User: The target is the probable transcription termination protein NusA from Thermoprotei, possibly a single domain of it: MSGDDRITLEELRYISVFHSITGVTAYRCIVDEENNRLIFLVSEGEAGKAIGRGGRLIKLLREALGKNIEVVEYSSELEKIVKNLFPGVNIEGISVRERNGVKQVIIKVSEEDKGAAIGKGGKNVKRARLVLNKLFGVDKVVIR

The starting design is an 87-residue minibinder: SINYFPLRKVVLFLLAEGVDLSEFDHVEIPVTPEQIRQAQKEVAARRGQPKEQIKEGKKVVKEMRKLDPSIAELLDYIAEALEKLAQ

In silico complex, binder last:
Amino acid sequence: MSGDDRITLEELRYISVFHSITGVTAYRCIVDEENNRLIFLVSEGEAGKAIGRGGRLIKLLREALGKNIEVVEYSSELEKIVKNLFPGVNIEGISVRERNGVKQVIIKVSEEDKGAAIGKGGKNVKRARLVLNKLFGVDKVVIR
Amino acid sequence: SINYFPLRKVVLFLLAEGVDLSEFDHVEIPVTPEQIRQAQKEVAARRGQPKEQIKEGKKVVKEMRKLDPSIAELLDYIAEALEKLAQ
Repeated sequence: MSGDDRITLEELRYISVFHSITGVTAYRCIVDEENNRLIFLVSEGEAGKAIGRGGRLIKLLREALGKNIEVVEYSSELEKIVKNLFPGVNIEGISVRERNGVKQVIIKVSEEDKGAAIGKGGKNVKRARLVLNKLFGVDKVVIR
Repeated sequence: SINYFPLRKVVLFLLAEGVDLSEFDHVEIPVTPEQIRQAQKEVAARRGQPKEQIKEGKKVVKEMRKLDPSIAELLDYIAEALEKLAQ
């Protein structure tokens, strides 16, 4: 992230609604149109507050915004944010490669966890790509 | 460099008042997470002072129009919205 971080008014609007419902100020809002979802990055330790008991606040957000709502805890440390992006997945290793300006993150998981890491229709690995692109300029995410 | 903090407060104020800014969803403004948090806090603290926030917002829009002409359409829309809220 650079000193000229920029946000669209669309994203600011979603962050405003998120705050009014949950009391949590999101660090970022990432719009994934293909999967009709909003991914809110929140401060470490605040995901539970934003989700609410039994997912109550997420349900209110979905009703208010007409989109699926996902919450991920932010970290400036790559290893930490990757672990937050793949809850319940045993991360065995993380490698970064950069060639010809294309930045790739390789996430090594156990064979039994590959399906969960990729997610139905590749939705979870796409979430990781979107978040890591926004935070670290990552172009590709590979589950190995 | 341009100080966008006052404009962010005006935008958050208008959003809290229910103004529809979706026509300008594509417009980008510089912001850090700390600046978002501070702006939200200041707007919330002045919730009982809409007349003062409207007057201040009008001044901010005029100044920003000189400082960043690339967002003039958004600023004109904001100025119109502030006038409507003042009525």

Where does it sit on the target?

Reply: The binder's strand and flanking loops form backbone hydrogen bonds with target Asp5, Ile7, Leu9 and Glu10. Its first helix lies against the target helix bearing Leu12, Arg13 and Ser16, while its second reaches target Ile15, His19, Thr25 and Tyr27. All structures and binding changes here are computed predictions, not measurements.

User: What does the binder swap R37V do?

Reply: Predicted affinity is higher. In the binder's second helix, Arg37 rests against target Thr25, whereas Val37 touches both Thr25 and Tyr27. Binder Leu15 also picks up target Leu12. A compact nonpolar side chain probably suits the threonine methyl group and tyrosine ring. This design becomes the parent, on which the next swap is made.

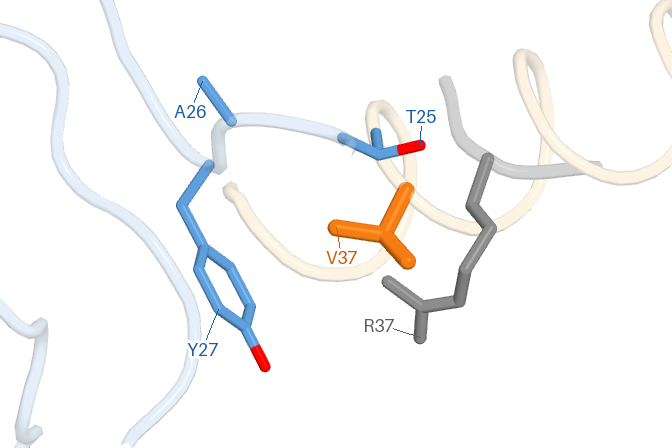
R37V beside target Thr25, Ala26 and Tyr27, with the old side chain gray, the new one orange and target residues blue. Here and below, any dashes link polar atoms that lie close in one sampled model; the text counts only contacts that most of the models share.

User: And V37A at the same position?

Reply: It is inferior by the score. Binder Ala37 still touches target Tyr27 but loses Thr25, suggesting that a lone methyl group is too small to span both. The parent keeps Val37.

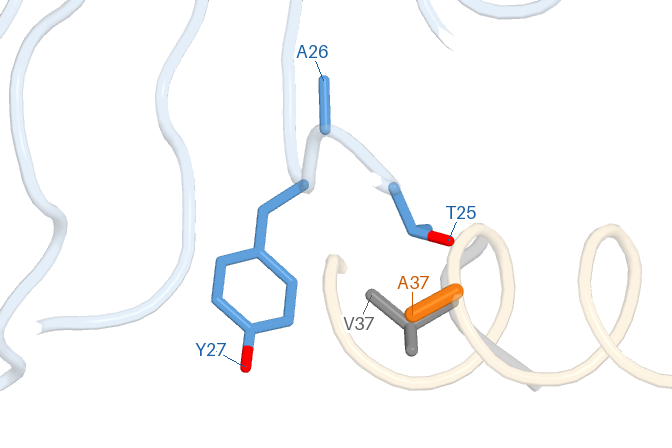
V37A with target Thr25, Ala26 and Tyr27.

User: How does I29V fare?

Reply: Predicted affinity is lower, so Ile29 stays in the binder's strand. Either residue makes the backbone hydrogen bond to target Ile7. Nearby, target Leu12 trades its contact with binder Leu15 for one with binder Leu12. Valine is one carbon smaller, but these contacts do not clearly explain the decline.

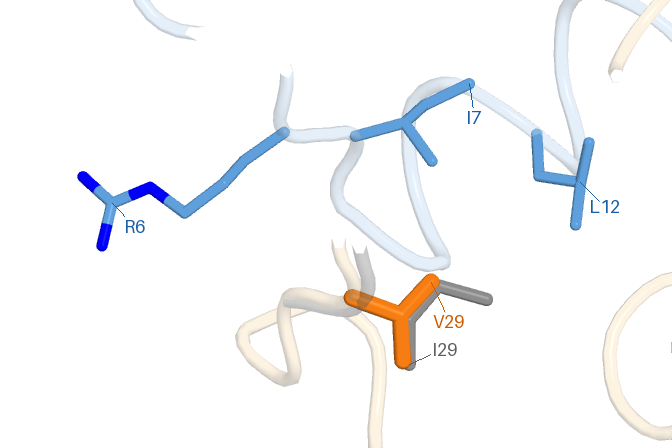
I29V near target Arg6, Ile7 and Leu12.

User: What about R8L?

Reply: This design is far superior by the score and becomes the parent. Arg8, in the binder's first helix, has no consistent partner on the target, while Leu8 settles against target Leu12. Replacing a flexible, charged side chain with a hydrophobic one plausibly covers that leucine better.

Elsewhere, binder Ile29 gains target Leu9 and binder Pro33 gains target Arg28, while binder Val31 and Ile36 lose target Arg6 and Ile15, respectively.

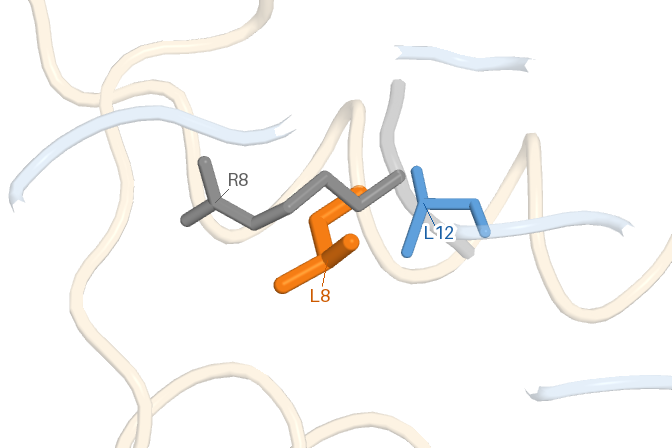
R8L next to target Leu12.

User: What happens with I29R?

Reply: Predicted affinity is essentially unchanged. Binder Arg29 retains the backbone bond to target Ile7, but gives up target Leu9 and brings its positive charge near target Arg6. Target Leu9 also exchanges binder Val27 for Val11. Binder Glu28 gains a backbone hydrogen bond to target Arg6 while approaching the similarly charged target Asp4. The gains and losses may cancel, and the parent keeps Ile29.

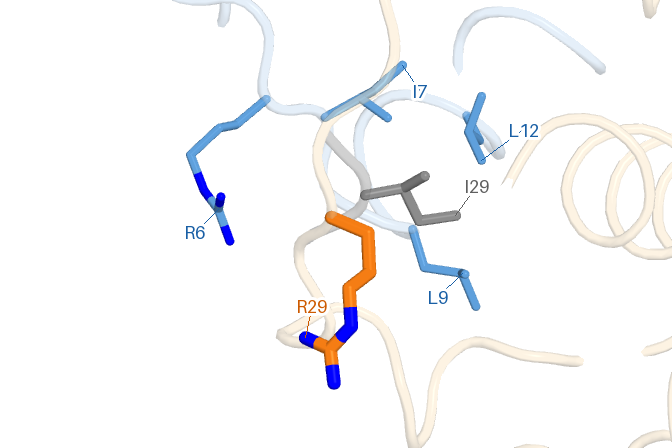
I29R among target Arg6, Ile7, Leu9 and Leu12.

User: How does D25N compare?

Reply: It is level with the parent by the score. In the binder loop before the strand, Asn25 preserves the backbone bond and packing that Asp25 makes with target Glu10, but loses the salt bridge to target Arg13. That charge seems to bring little net benefit. The swap is not carried forward.

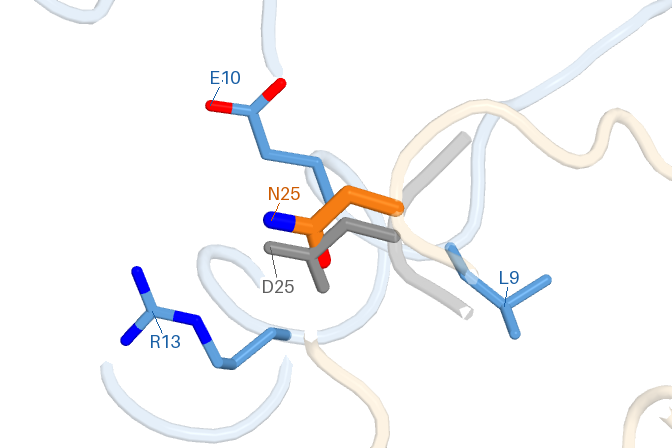
D25N with target Leu9, Glu10 and Arg13.

User: And P33R?

Reply: Predicted affinity stays about the same. Pro33, in the binder's second helix, lies against target Tyr27, Arg28 and Tyr74. Arginine keeps both tyrosines and hydrogen bonds to Tyr74, but loses Arg28. Meanwhile, binder Glu34 loses its own bond to that tyrosine, and binder Gln40 trades contact with target His19 for a bond to the backbone of target Ala26. This looks like an even exchange, and the parent retains Pro33.

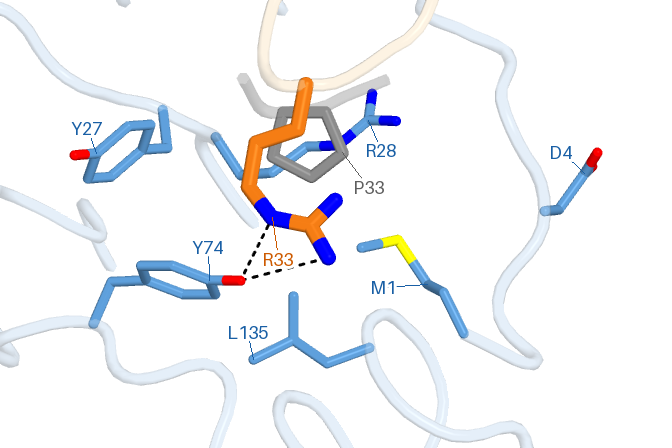
P33R with nearby target residues, including Tyr27, Arg28 and Tyr74.

User: What does L74I do?

Reply: The two designs are comparable by the score. From the binder's fourth helix, either side chain touches target Leu9, which apparently accepts both hydrophobic shapes. Leu74 remains in the parent.

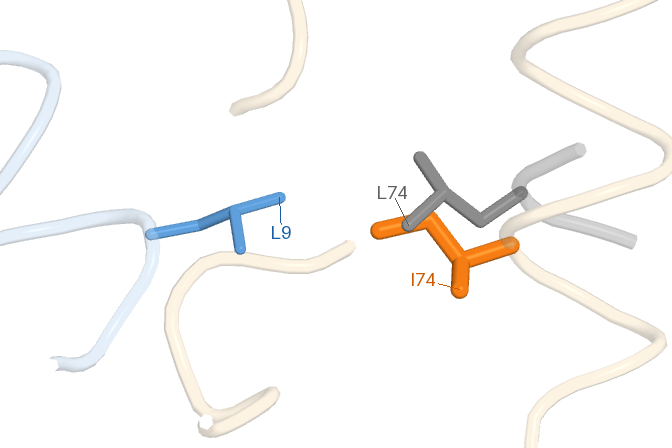
L74I beside target Leu9.

User: How about L8W?

Reply: Predicted affinity is lower, so the binder keeps Leu8. Where leucine touches only target Leu12, tryptophan also reaches target Ile7 and Leu9, and binder Val11, Leu12 and Ile36 gain contacts too. However, binder Ile29 loses target Leu9, and binder Glu34 loses its bond to target Tyr74. The large ring may disturb its neighbours, so touching more of the target need not mean fitting it better.

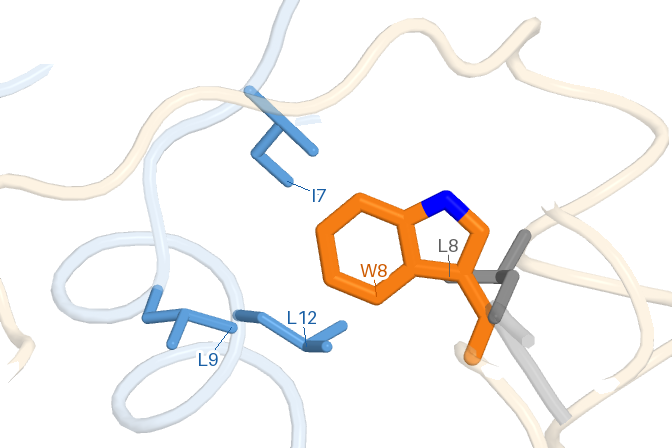
L8W among target Ile7, Leu9 and Leu12.

User: What comes of V27Q?

Reply: There is no appreciable change by the score. At this binder loop position, both residues lean on target Leu9 and form a backbone hydrogen bond with it. Glutamine's methylene groups may stand in for valine's nonpolar surface. The parent stays as it is.

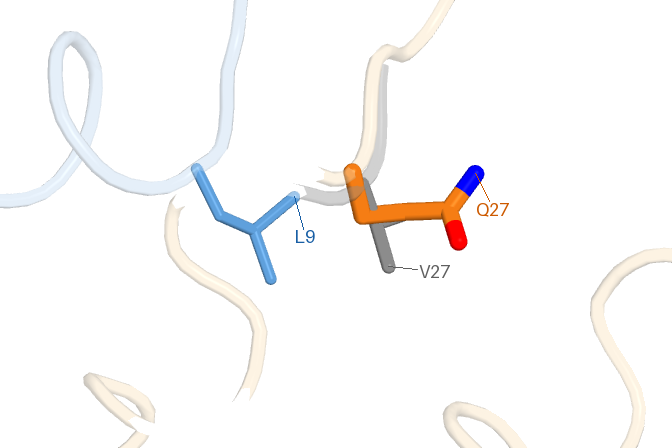
V27Q next to target Leu9.

User: And L15D?

Reply: That design is inferior by the score and is set aside. Leu15, in the binder's first helix, spans target Leu12, Arg13 and Ser16, whereas aspartate touches only Arg13, without forming a salt bridge. The binder shifts position, gaining some contacts around target Ile7, Leu9 and Leu12 and losing others at target Tyr27, Arg28 and Tyr74. A short, charged side chain probably covers this helix face poorly.

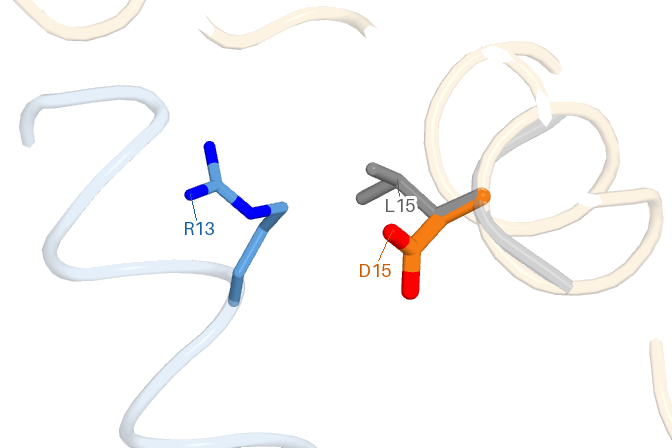
L15D near target Arg13, with the old binder superimposed on the new pose.

User: What does I29Q give?

Reply: Lower predicted affinity, so the binder keeps Ile29. Glutamine preserves both the backbone bond to target Ile7 and the contact with target Leu9, leaving the result unexplained by contacts. Polarity alone is not a sufficient reason, since arginine is tolerated here.

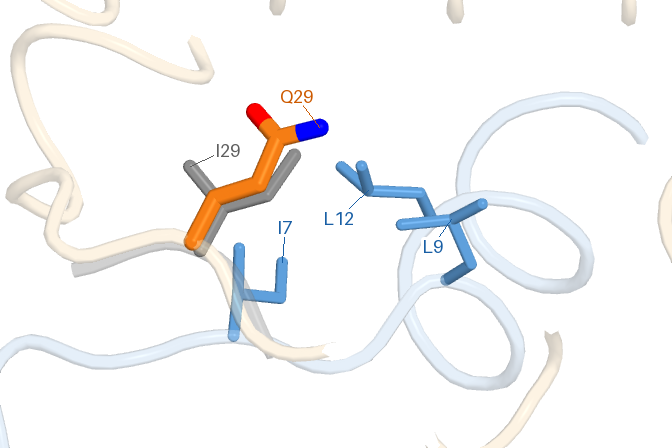
I29Q with target Ile7, Leu9 and Leu12.

User: How does V37L fare?

Reply: It roughly ties with the parent by the score. Binder Leu37 spans target Thr25 and Tyr27 as valine does, although binder Glu34 loses its bond to target Tyr74. This fits a preference for a nonpolar side chain large enough to reach both partners. Val37 is retained.

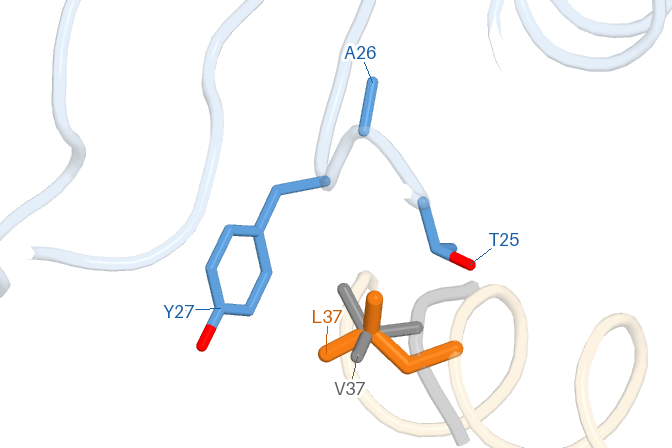
V37L beside target Thr25, Ala26 and Tyr27.

User: What about I36F?

Reply: Predicted affinity is much lower. Ile36, in the binder's second helix, contacts target Ile7 and Arg28, while phenylalanine contacts target Ile7, Leu12 and Ile15. Along the same binder helix, Glu34 loses its bond to target Tyr74 and Gln40 loses target His19. The rigid ring may be too bulky to let the helix sit properly. The parent keeps Ile36.

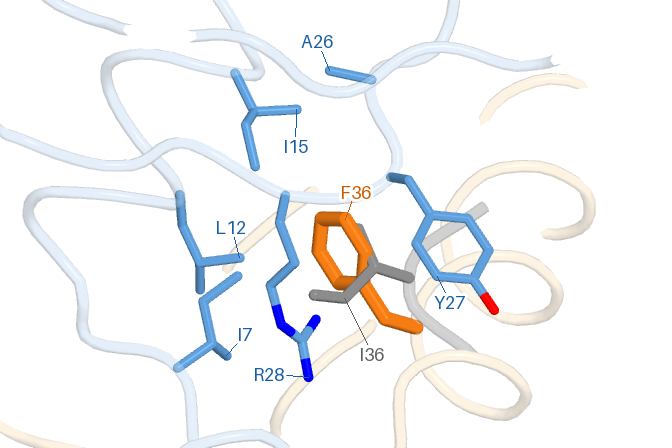
I36F among target Ile7, Leu12, Ile15, Ala26, Tyr27 and Arg28.

User: What happens with P30V?

Reply: The design is superior by the score and becomes the parent. In the binder's strand, Pro30 only grazes target Asp5 and Arg6, while Val30 rests against Asp5. Binder Ile29 moves its packing from target Leu9 to Ile7, and binder Ile36 regains target Ile15. Valine generally suits strands better than proline, which may help this segment lie along the target.

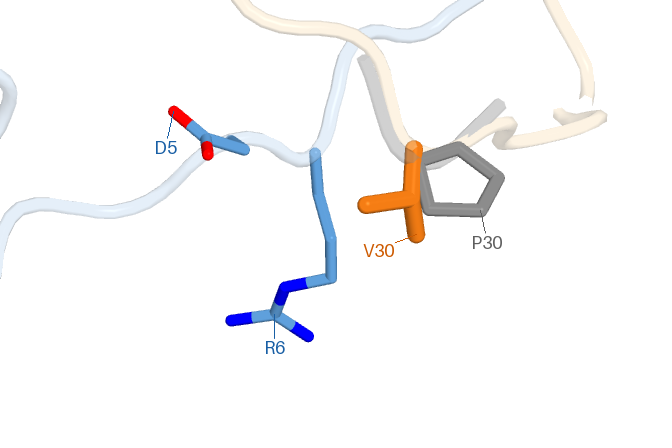
P30V near target Asp5 and Arg6.

User: And D25N on this parent?

Reply: Predicted affinity is again about equal, and the binder keeps Asp25. Asparagine preserves the backbone bond and packing with target Glu10. It removes both the salt bridge to target Arg13 and a negative charge close to Glu10, effects that may offset each other.

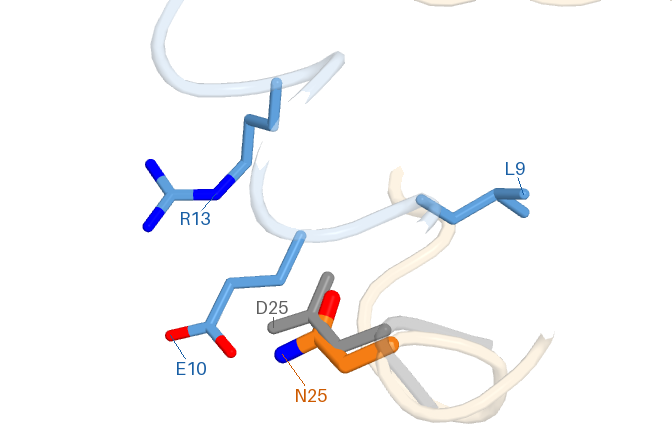
D25N beside target Leu9, Glu10 and Arg13.

User: Which design is best overall?

Reply: The one carrying R8L/P30V/R37V, which is far superior to the start by the score and has a confidently predicted interface.

Its sequence is: SINYFPLLKVVLFLLAEGVDLSEFDHVEIVVTPEQIVQAQKEVAARRGQPKEQIKEGKKVVKEMRKLDPSIAELLDYIAEALEKLAQ

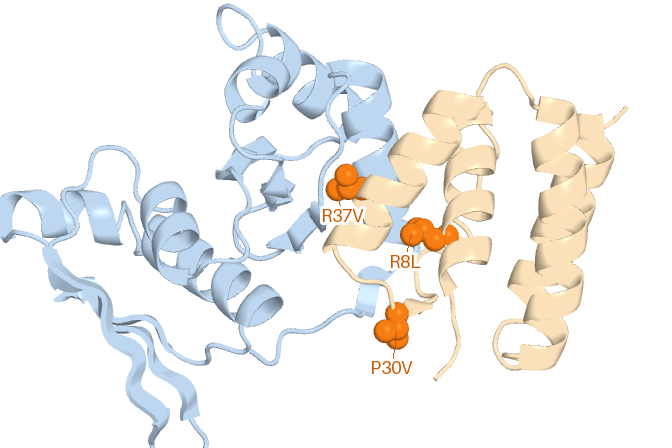
The whole final complex, with the target pale blue, the binder pale orange and side chains that differ from the start as orange spheres.

User: What does this target want from a binder?

Reply: The predictions favor backbone pairing flanked by moderately sized hydrophobic side chains. Binder positions 25, 27, 29 and 31 bond to the backbone of target Glu10, Leu9, Ile7 and Asp5, respectively. Within that binder segment, valine is preferred to proline at 30, and isoleucine or arginine to valine or glutamine at 29.

On one side, binder Leu8 and Leu15 cover the target helix around Leu12. On the other, binder Ile36 meets target Ile15, and valine or leucine at binder position 37 spans target Thr25 and Tyr27. Binder positions 25, 27, 33 and 74 tolerate the one alternative tried at each.

In the binder, the predictions argue against arginine at 8 or 37, aspartate at 15, a side chain as small as alanine at 37, and bulky aromatic rings at 8 and especially 36.